# Fitting an antibody to a putative toxin-antitoxin nuclease

How can an antibody hold on to a surface where charged side chains lie among small hydrophobic patches? Covering a hydrocarbon group releases water at little cost, but covering a carboxylate takes away hydrogen bonds that need replacing. That was the problem posed by our target, a putative nuclease of a predicted toxin-antitoxin system from Hyphomicrobiales.

Target sequence: MRFVVDMNLSPVWTDVLRSDGHDAVHWQDLGPRHARDEEILTRAGEDSRVILTADLDFGEAVVRGRLTAPSVVQLRCGNVDPAEVGQAVLAALREAGGALAGGAVLTIDKDRSRMRRGQQSTSSTDPSDG

Starting antibody Fv: VH: EVKLHQSGAELVNPGASVKISCKAPGYSFAYHPTEWVKQRPGHGLEWIGEILPFLNIINYNEKFKDKATFTADTSSNTAYMQLSSLTSDDSAVYYCAKRSYRYWGQGTTVTVSS VL: DIELTQSPSSMYASLGERVTITCKASQDIYNSLNWFQQKPGKSPKTLIYHANKLLDGVPSRFSGSGSGQDYSLIISSLEFEDMGIYYCLQNPKIGKTFGGGTKLELK

Here is the predicted structure of the unmutated complex.
Amino acid sequence: MRFVVDMNLSPVWTDVLRSDGHDAVHWQDLGPRHARDEEILTRAGEDSRVILTADLDFGEAVVRGRLTAPSVVQLRCGNVDPAEVGQAVLAALREAGGALAGGAVLTIDKDRSRMRRGQQSTSSTDPSDG
Amino acid sequence: EVKLHQSGAELVNPGASVKISCKAPGYSFAYHPTEWVKQRPGHGLEWIGEILPFLNIINYNEKFKDKATFTADTSSNTAYMQLSSLTSDDSAVYYCAKRSYRYWGQGTTVTVSS
Amino acid sequence: DIELTQSPSSMYASLGERVTITCKASQDIYNSLNWFQQKPGKSPKTLIYHANKLLDGVPSRFSGSGSGQDYSLIISSLEFEDMGIYYCLQNPKIGKTFGGGTKLELK
């Protein structure tokens, strides 16, 4: 998968994701350090990148806005140190797989993960997919 | 300037093994991959693979999976690459690098006697 | 595997000249491209990461550009210390590859 790591997470997460076979970049290398969440959401959607963040605001924006991009992974583990939660996060990303697309919001805590969508996964009209 | 420190040059017989060390002073060794790179005279650079110590994630270039073995010792901030079954094609300078190649070791020359 | 094709393989240039070295990837690498300089008998030195981000301490005459499959390293005004071999490296995911190198020599 392709990721952008939010400013509220260590750049170490970029190395963690890359070493597990993902394309990852930290926001500090894409845009301003003090960018508003709107700018990060827009850039992530344009770049087809999933946002990895410790902030609930991205997930709320996707769901409330009924966005089909970007997808968001929210870490609610209390401690977001890769040494503490890195293995669990990587496992949750592997389990989610292709379901982490189309404006999905994956929330990961230490013991479990949950997924929501900005748009309900099946509207009563035809969203054809491959 | 902060540099990675590699072990010294090796002159070895064909069929032997050699173990190259890469010590990372003054920053978090465990949380950044150690990259290994080969350079032969008149050839470019080849990526051998990487190790991310704290998660023990190891990735080999398929070309080197039967040649190289990576280990790491977080207590000494040292990564190791062992090269096995050495041939003349293994005679090269070997580099380690970290932090997305921001830091490079000085290189270790391995010479396999013919 | 992603292949990188560097051009030219070698070149001569004069002091003060603008130098352009290109790197073409076999597929989109999403700006995950680094540029390195290597002087004889020395380790490689990183100049640019993420296609266009200059490392601290690298002279501002160096720049990177490009996107998708096509990338360039530019030296705006060549200095004597810029002689050496230049490499590109793609790093968007596992399976990193280097370009073949460009030897830059004084005319």

All structures and changes in binding here were computed, not measured. Antibody residues carry the prefix VH or VL and are numbered sequentially along each chain; residues without a prefix belong to the target.

At the start, the VH loops lay against the helical residues V12, D15, V16 and S19, reaching across to P82, A83 and Q87. VL met R2, G21, D29 and L30. A script chose the substitutions, and each mutant was compared with the best design so far, the working design.

## VL Y49I

With VL Y49I, recognition of the target was predicted to improve. This framework tyrosine had only grazed D29, whereas isoleucine rested against it. Hydrogen bonds also appeared elsewhere: VH S100 to R18, VL S32 to D23, and a backbone bond between VL Y30 and R49. Perhaps the smaller side chain let the surfaces settle together. This mutant became the working design.

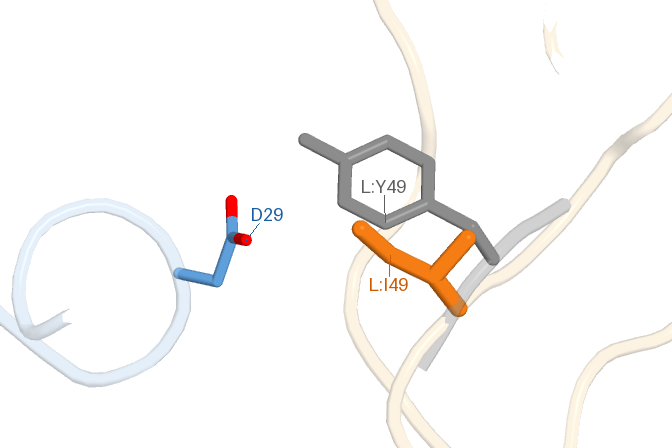
VL Y49I beside D29, with the old side chain gray, the new one orange and target residues blue. Dashes in these pictures mark polar contacts in a single prediction; the text follows the consensus of the predictions, so the two can differ.

## VH L52Q + VH N59Q + VL Y30M

For VH L52Q + VH N59Q + VL Y30M, the computed verdict was a badly impaired binder. It could not be placed reliably on the target. In the working design, VH L52 covered V16 and S19, VH N59 hydrogen-bonded to the S19 backbone, and VL Y30 lay against R2. Disturbing any of these might have mattered.

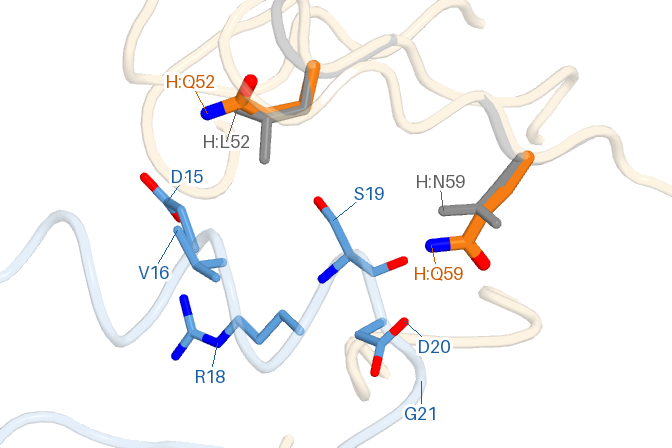
VH L52Q + VH N59Q laid onto the earlier pose, near D15, V16, R18 and S19.

## VH Y31E

With VH Y31E, the modelled complex seemed about as tightly bound as before. The CDR-H1 tyrosine had touched V12 and A83. Glutamate kept only V12 and brought its charge near the similarly negative D81, so the ring appeared dispensable here. Tyrosine stayed for the moment.

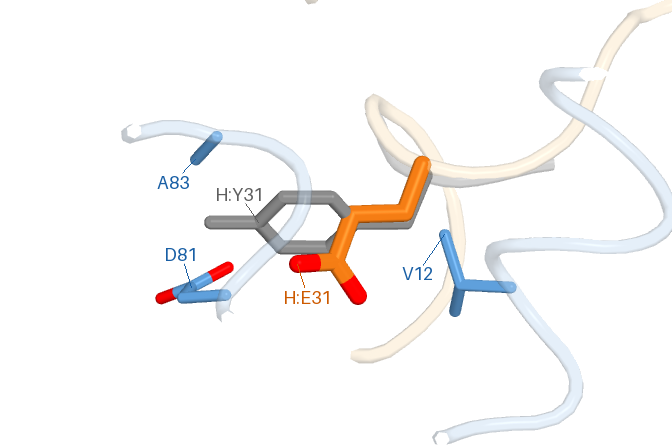
VH Y31E with V12, D81 and A83.

## VL K53N

Judged against the working design, VL K53N diminished predicted binding. This CDR-L2 lysine had formed a salt bridge with D29 and a hydrogen bond to the Q28 backbone. Asparagine, shorter and neutral, merely brushed D29, and those lost interactions probably explained the decline.

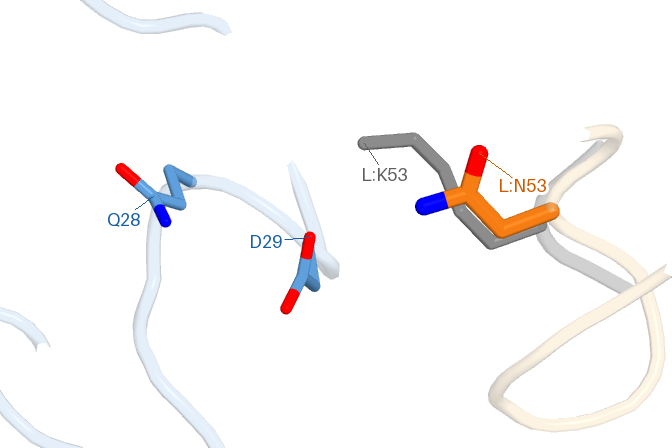
VL K53N with Q28 and D29.

## VH L52K

On making VH L52K, we saw predicted recognition deteriorate sharply. No dependable binding geometry emerged. Leucine had offered a branched hydrocarbon to V16 and S19, and lysine may have forced a charge into that sheltered space. This time the loss could be traced to a single CDR-H2 position.

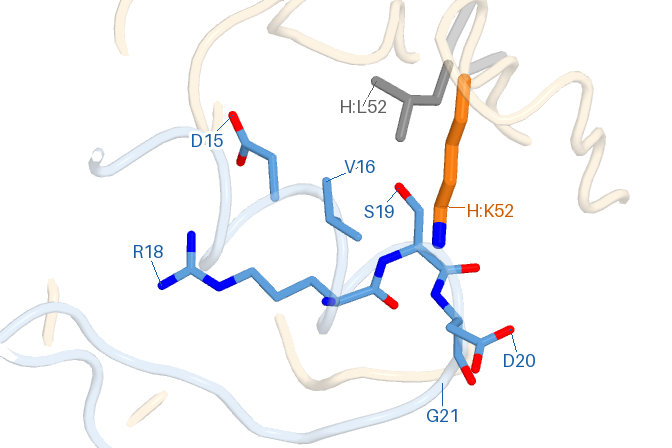
VH L52K laid onto the earlier pose, near D15, V16, S19 and D20.

## VH L55M

The modelled verdict on VH L55M was an equivalent binder. Methionine preserved leucine's contacts with V16 and Q87, including the backbone hydrogen bond, and also reached G86 and L90. Elsewhere, VH R102 formed a salt bridge with D29. These extra contacts brought no evident benefit, and leucine was retained.

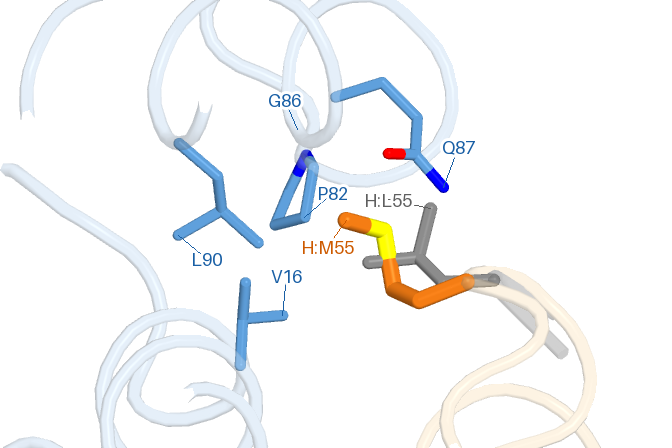
VH L55M among V16, G86, Q87 and L90.

## VL K53S

With VL K53S, the predicted complex seemed more loosely bound. Serine hydrogen-bonded to the D29 backbone but gave up lysine's salt bridge and its bond to Q28, while VL P92 lost contact with D23. A new salt bridge from VH R102 to D29 did not compensate. As with asparagine, reach or charge seemed to be missing.

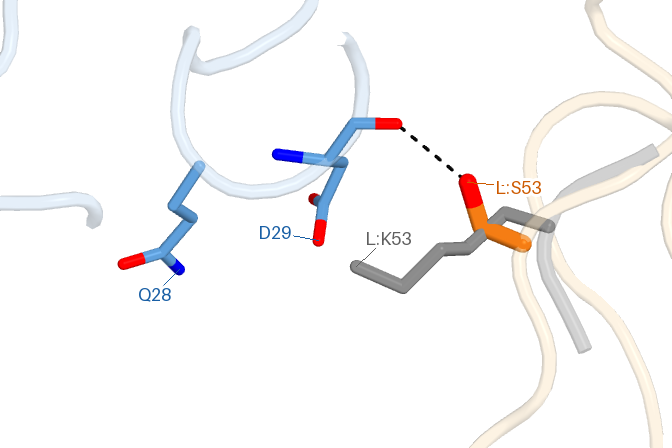
VL K53S with Q28 and D29.

## VH I57M + VL S32Q + VL K53Q

Relative to the working design, VH I57M + VL S32Q + VL K53Q greatly reduced predicted binding. The mutant's position on the target was uncertain. It replaced an isoleucine resting on S19, a serine bonded to D23, and the lysine paired with D29. Losing the lysine plausibly contributed, but the effects could not be separated.

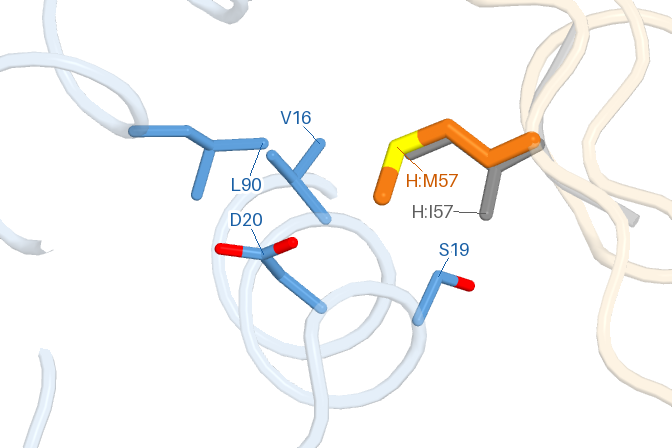
VH I57M with V16, S19, D20 and L90.

## VH F54M

Once VH F54M was made, computed recognition improved. The CDR-H2 phenylalanine had spanned V12, V16, P82 and A83, while methionine touched only P82 and A83. Its neighbors gained, however: VH Y31 hydrogen-bonded to D81, and VH L55 reached G86. A flexible side chain may have let the loops fit better than a rigid ring did. We carried it forward.

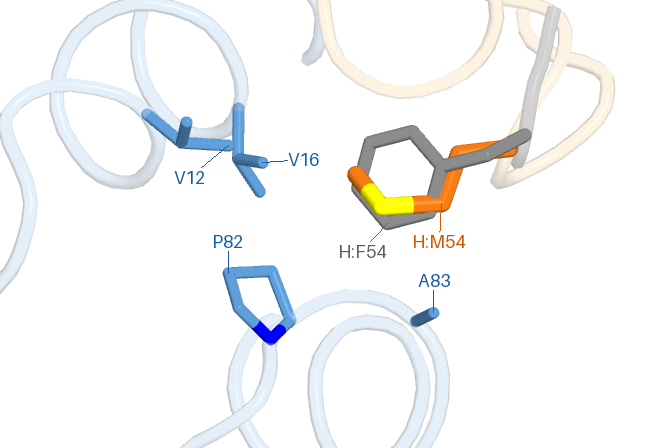
VH F54M with V12, V16, P82 and A83.

## VH Y31H + VH N59L + VH S100H

VH Y31H + VH N59L + VH S100H came out as a severely impaired binder in the prediction. VH H31 kept V12 but lost D81 and A83. VH L59 touched S19 but could not replace asparagine's hydrogen bond, and VL H50 left V25. In CDR-H3, VH H100 kept serine's bonds to D15 and R18 and added T14. The lost polar interactions may have outweighed that gain, though no substitution could be singled out.

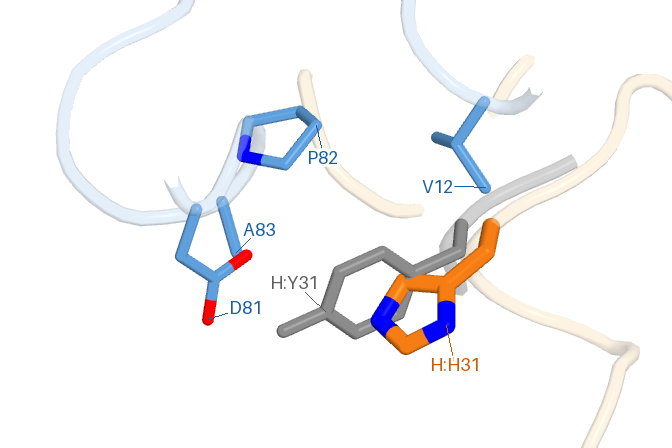
VH Y31H with V12, D81, P82 and A83.

## VL Y30H

With VL Y30H, the computed complex seemed roughly as tight as before. Like the CDR-L1 tyrosine, histidine lay against R2 and kept the backbone hydrogen bond with R49. Either ring apparently served, and we kept tyrosine.

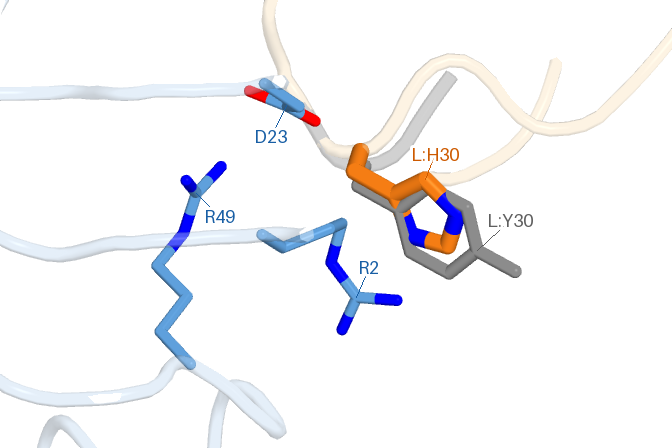
VL Y30H with R2, D23 and R49.

## VH L55R

Compared with the working design, VH L55R weakened predicted binding drastically. The model offered no trustworthy arrangement of the complex. Leucine had nestled among V16, G86 and Q87. Since methionine had been tolerated here, the likely difficulty was accommodating arginine's bulky, charged tip.

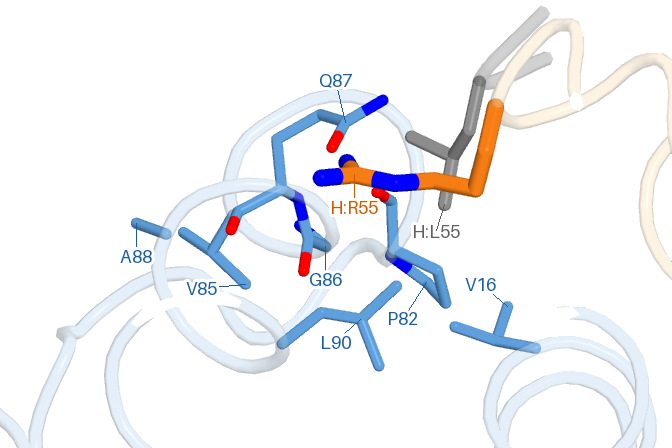
VH L55R laid onto the earlier pose, near V16, G86, Q87 and L90.

## VH P33L

When VH P33L was introduced, recognition was predicted to improve. Proline had simply touched D15. Leucine kept that contact, extended to S19 and made a backbone hydrogen bond to D15, plausibly through the amide hydrogen that proline lacks. VH Y31 also reached P82, and VL S32 bonded to R49. Although VH E50 lost its bond to S19 and VH L55 left V16, this became the working design.

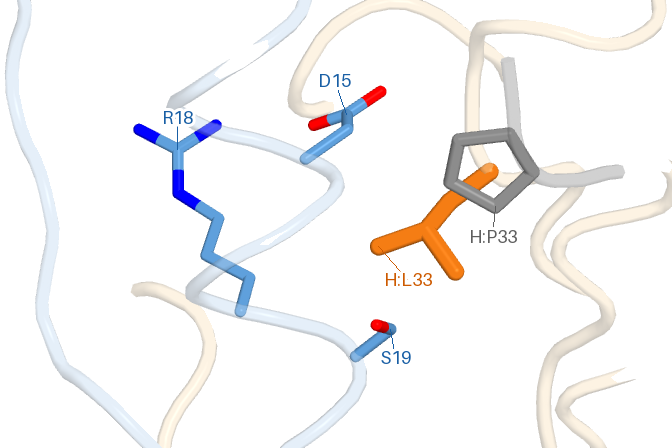
VH P33L with D15, R18 and S19.

## VH Y31E + VL P92G + VL I94M

For VH Y31E + VL P92G + VL I94M, the predicted verdict was an improved binder. VH E31 kept V12 but surrendered D81, P82 and A83. In CDR-L3, glycine remained as peripheral as proline had been, and methionine took over isoleucine's contact with G21. VH L55 regained V16, while VL K93 approached the like charge of R2.

These contacts did not readily explain the gain, and VH Y31E alone had been neutral in an earlier background. All three substitutions went forward together.

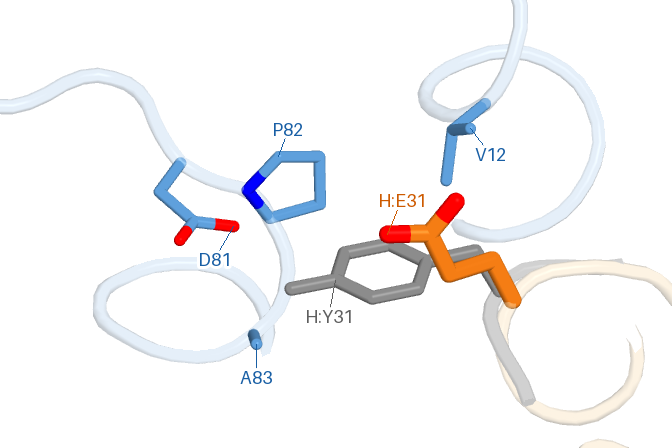
VH Y31E with V12, D81, P82 and A83.

## VL K93I

With VL K93I, the modelled complex seemed neither tighter nor looser. Isoleucine removed the positive charge near R2 and touched M1, R2 and D23, but VL M94 lost G21. The effects may have cancelled, and lysine remained.

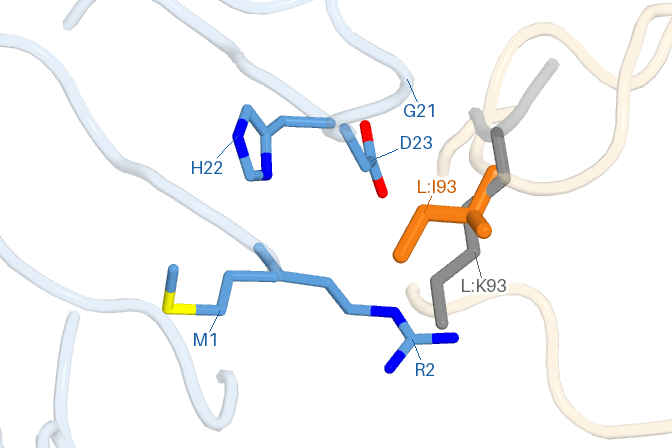
VL K93I with M1, R2, G21 and D23.

## VH L55Y + VH I57L + VH S100T

Set against the working design, VH L55Y + VH I57L + VH S100T conferred far poorer predicted binding. The antibody shifted on the target. The original residues had engaged V16, G86, Q87, S19 and R18; now VH Y55 met E38, VH L57 met E39, and VH T100 hydrogen-bonded to E46. VH L52 lost V16, and VL K53 lost D29. Together, the substitutions seemed incompatible with the original fit.

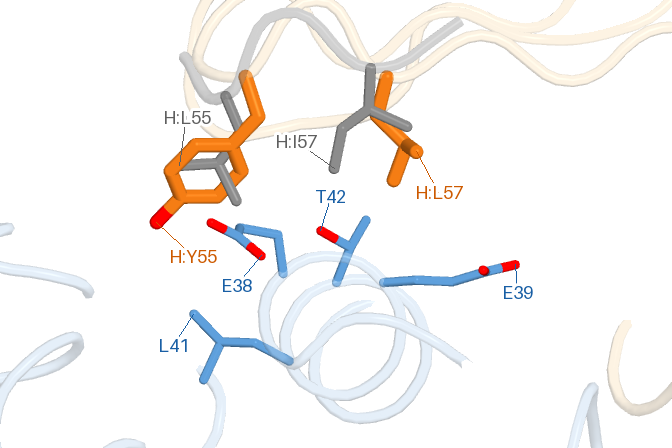
VH L55Y + VH I57L near E38, E39, L41 and T42, with the old binder laid onto the new pose.

## The final design

The best design combined VH Y31E + VH P33L + VH F54M with VL Y49I + VL P92G + VL I94M. Its predicted binding was far better than at the start, and its interface was modelled with confidence.

Final sequences: VH: EVKLHQSGAELVNPGASVKISCKAPGYSFAEHLTEWVKQRPGHGLEWIGEILPMLNIINYNEKFKDKATFTADTSSNTAYMQLSSLTSDDSAVYYCAKRSYRYWGQGTTVTVSS VL: DIELTQSPSSMYASLGERVTITCKASQDIYNSLNWFQQKPGKSPKTLIIHANKLLDGVPSRFSGSGSGQDYSLIISSLEFEDMGIYYCLQNGKMGKTFGGGTKLELK

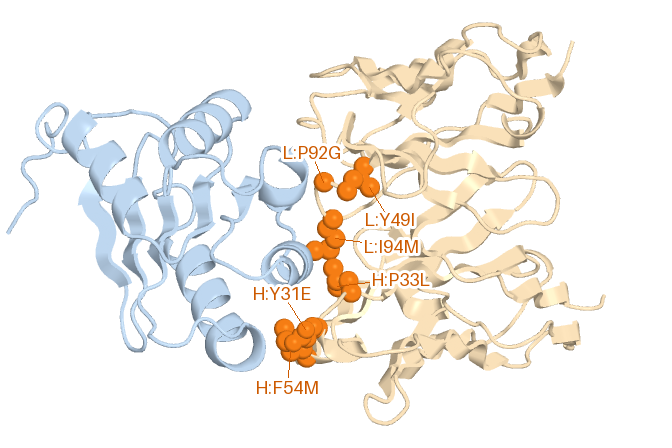
The final complex, with the target pale blue, the binder pale orange and side chains changed from the start as orange spheres.

## What this target wanted

The predictions favored a nonpolar CDR-H2 surface: VH L52 over V16 and S19, leucine or methionine at VH 55 beside Q87, and methionine over phenylalanine at VH 54 against P82 and A83. They also preferred leucine to proline at VH 33, whose backbone bonded to D15 alongside VH H32.

Near D29, they favored isoleucine at VL 49 and lysine at VL 53, although in the final model the salt bridge came from VH R102. VH N59, VH S100 and VL S32 supplied hydrogen bonds, and VH I57 covered S19, but none was tested alone. VH 31, VL 30 and VL 93 tolerated the single substitutions tried.

Above all, the predictions argued against long, positively charged side chains at VH 52 or VH 55, and against short, neutral replacements for VL K53.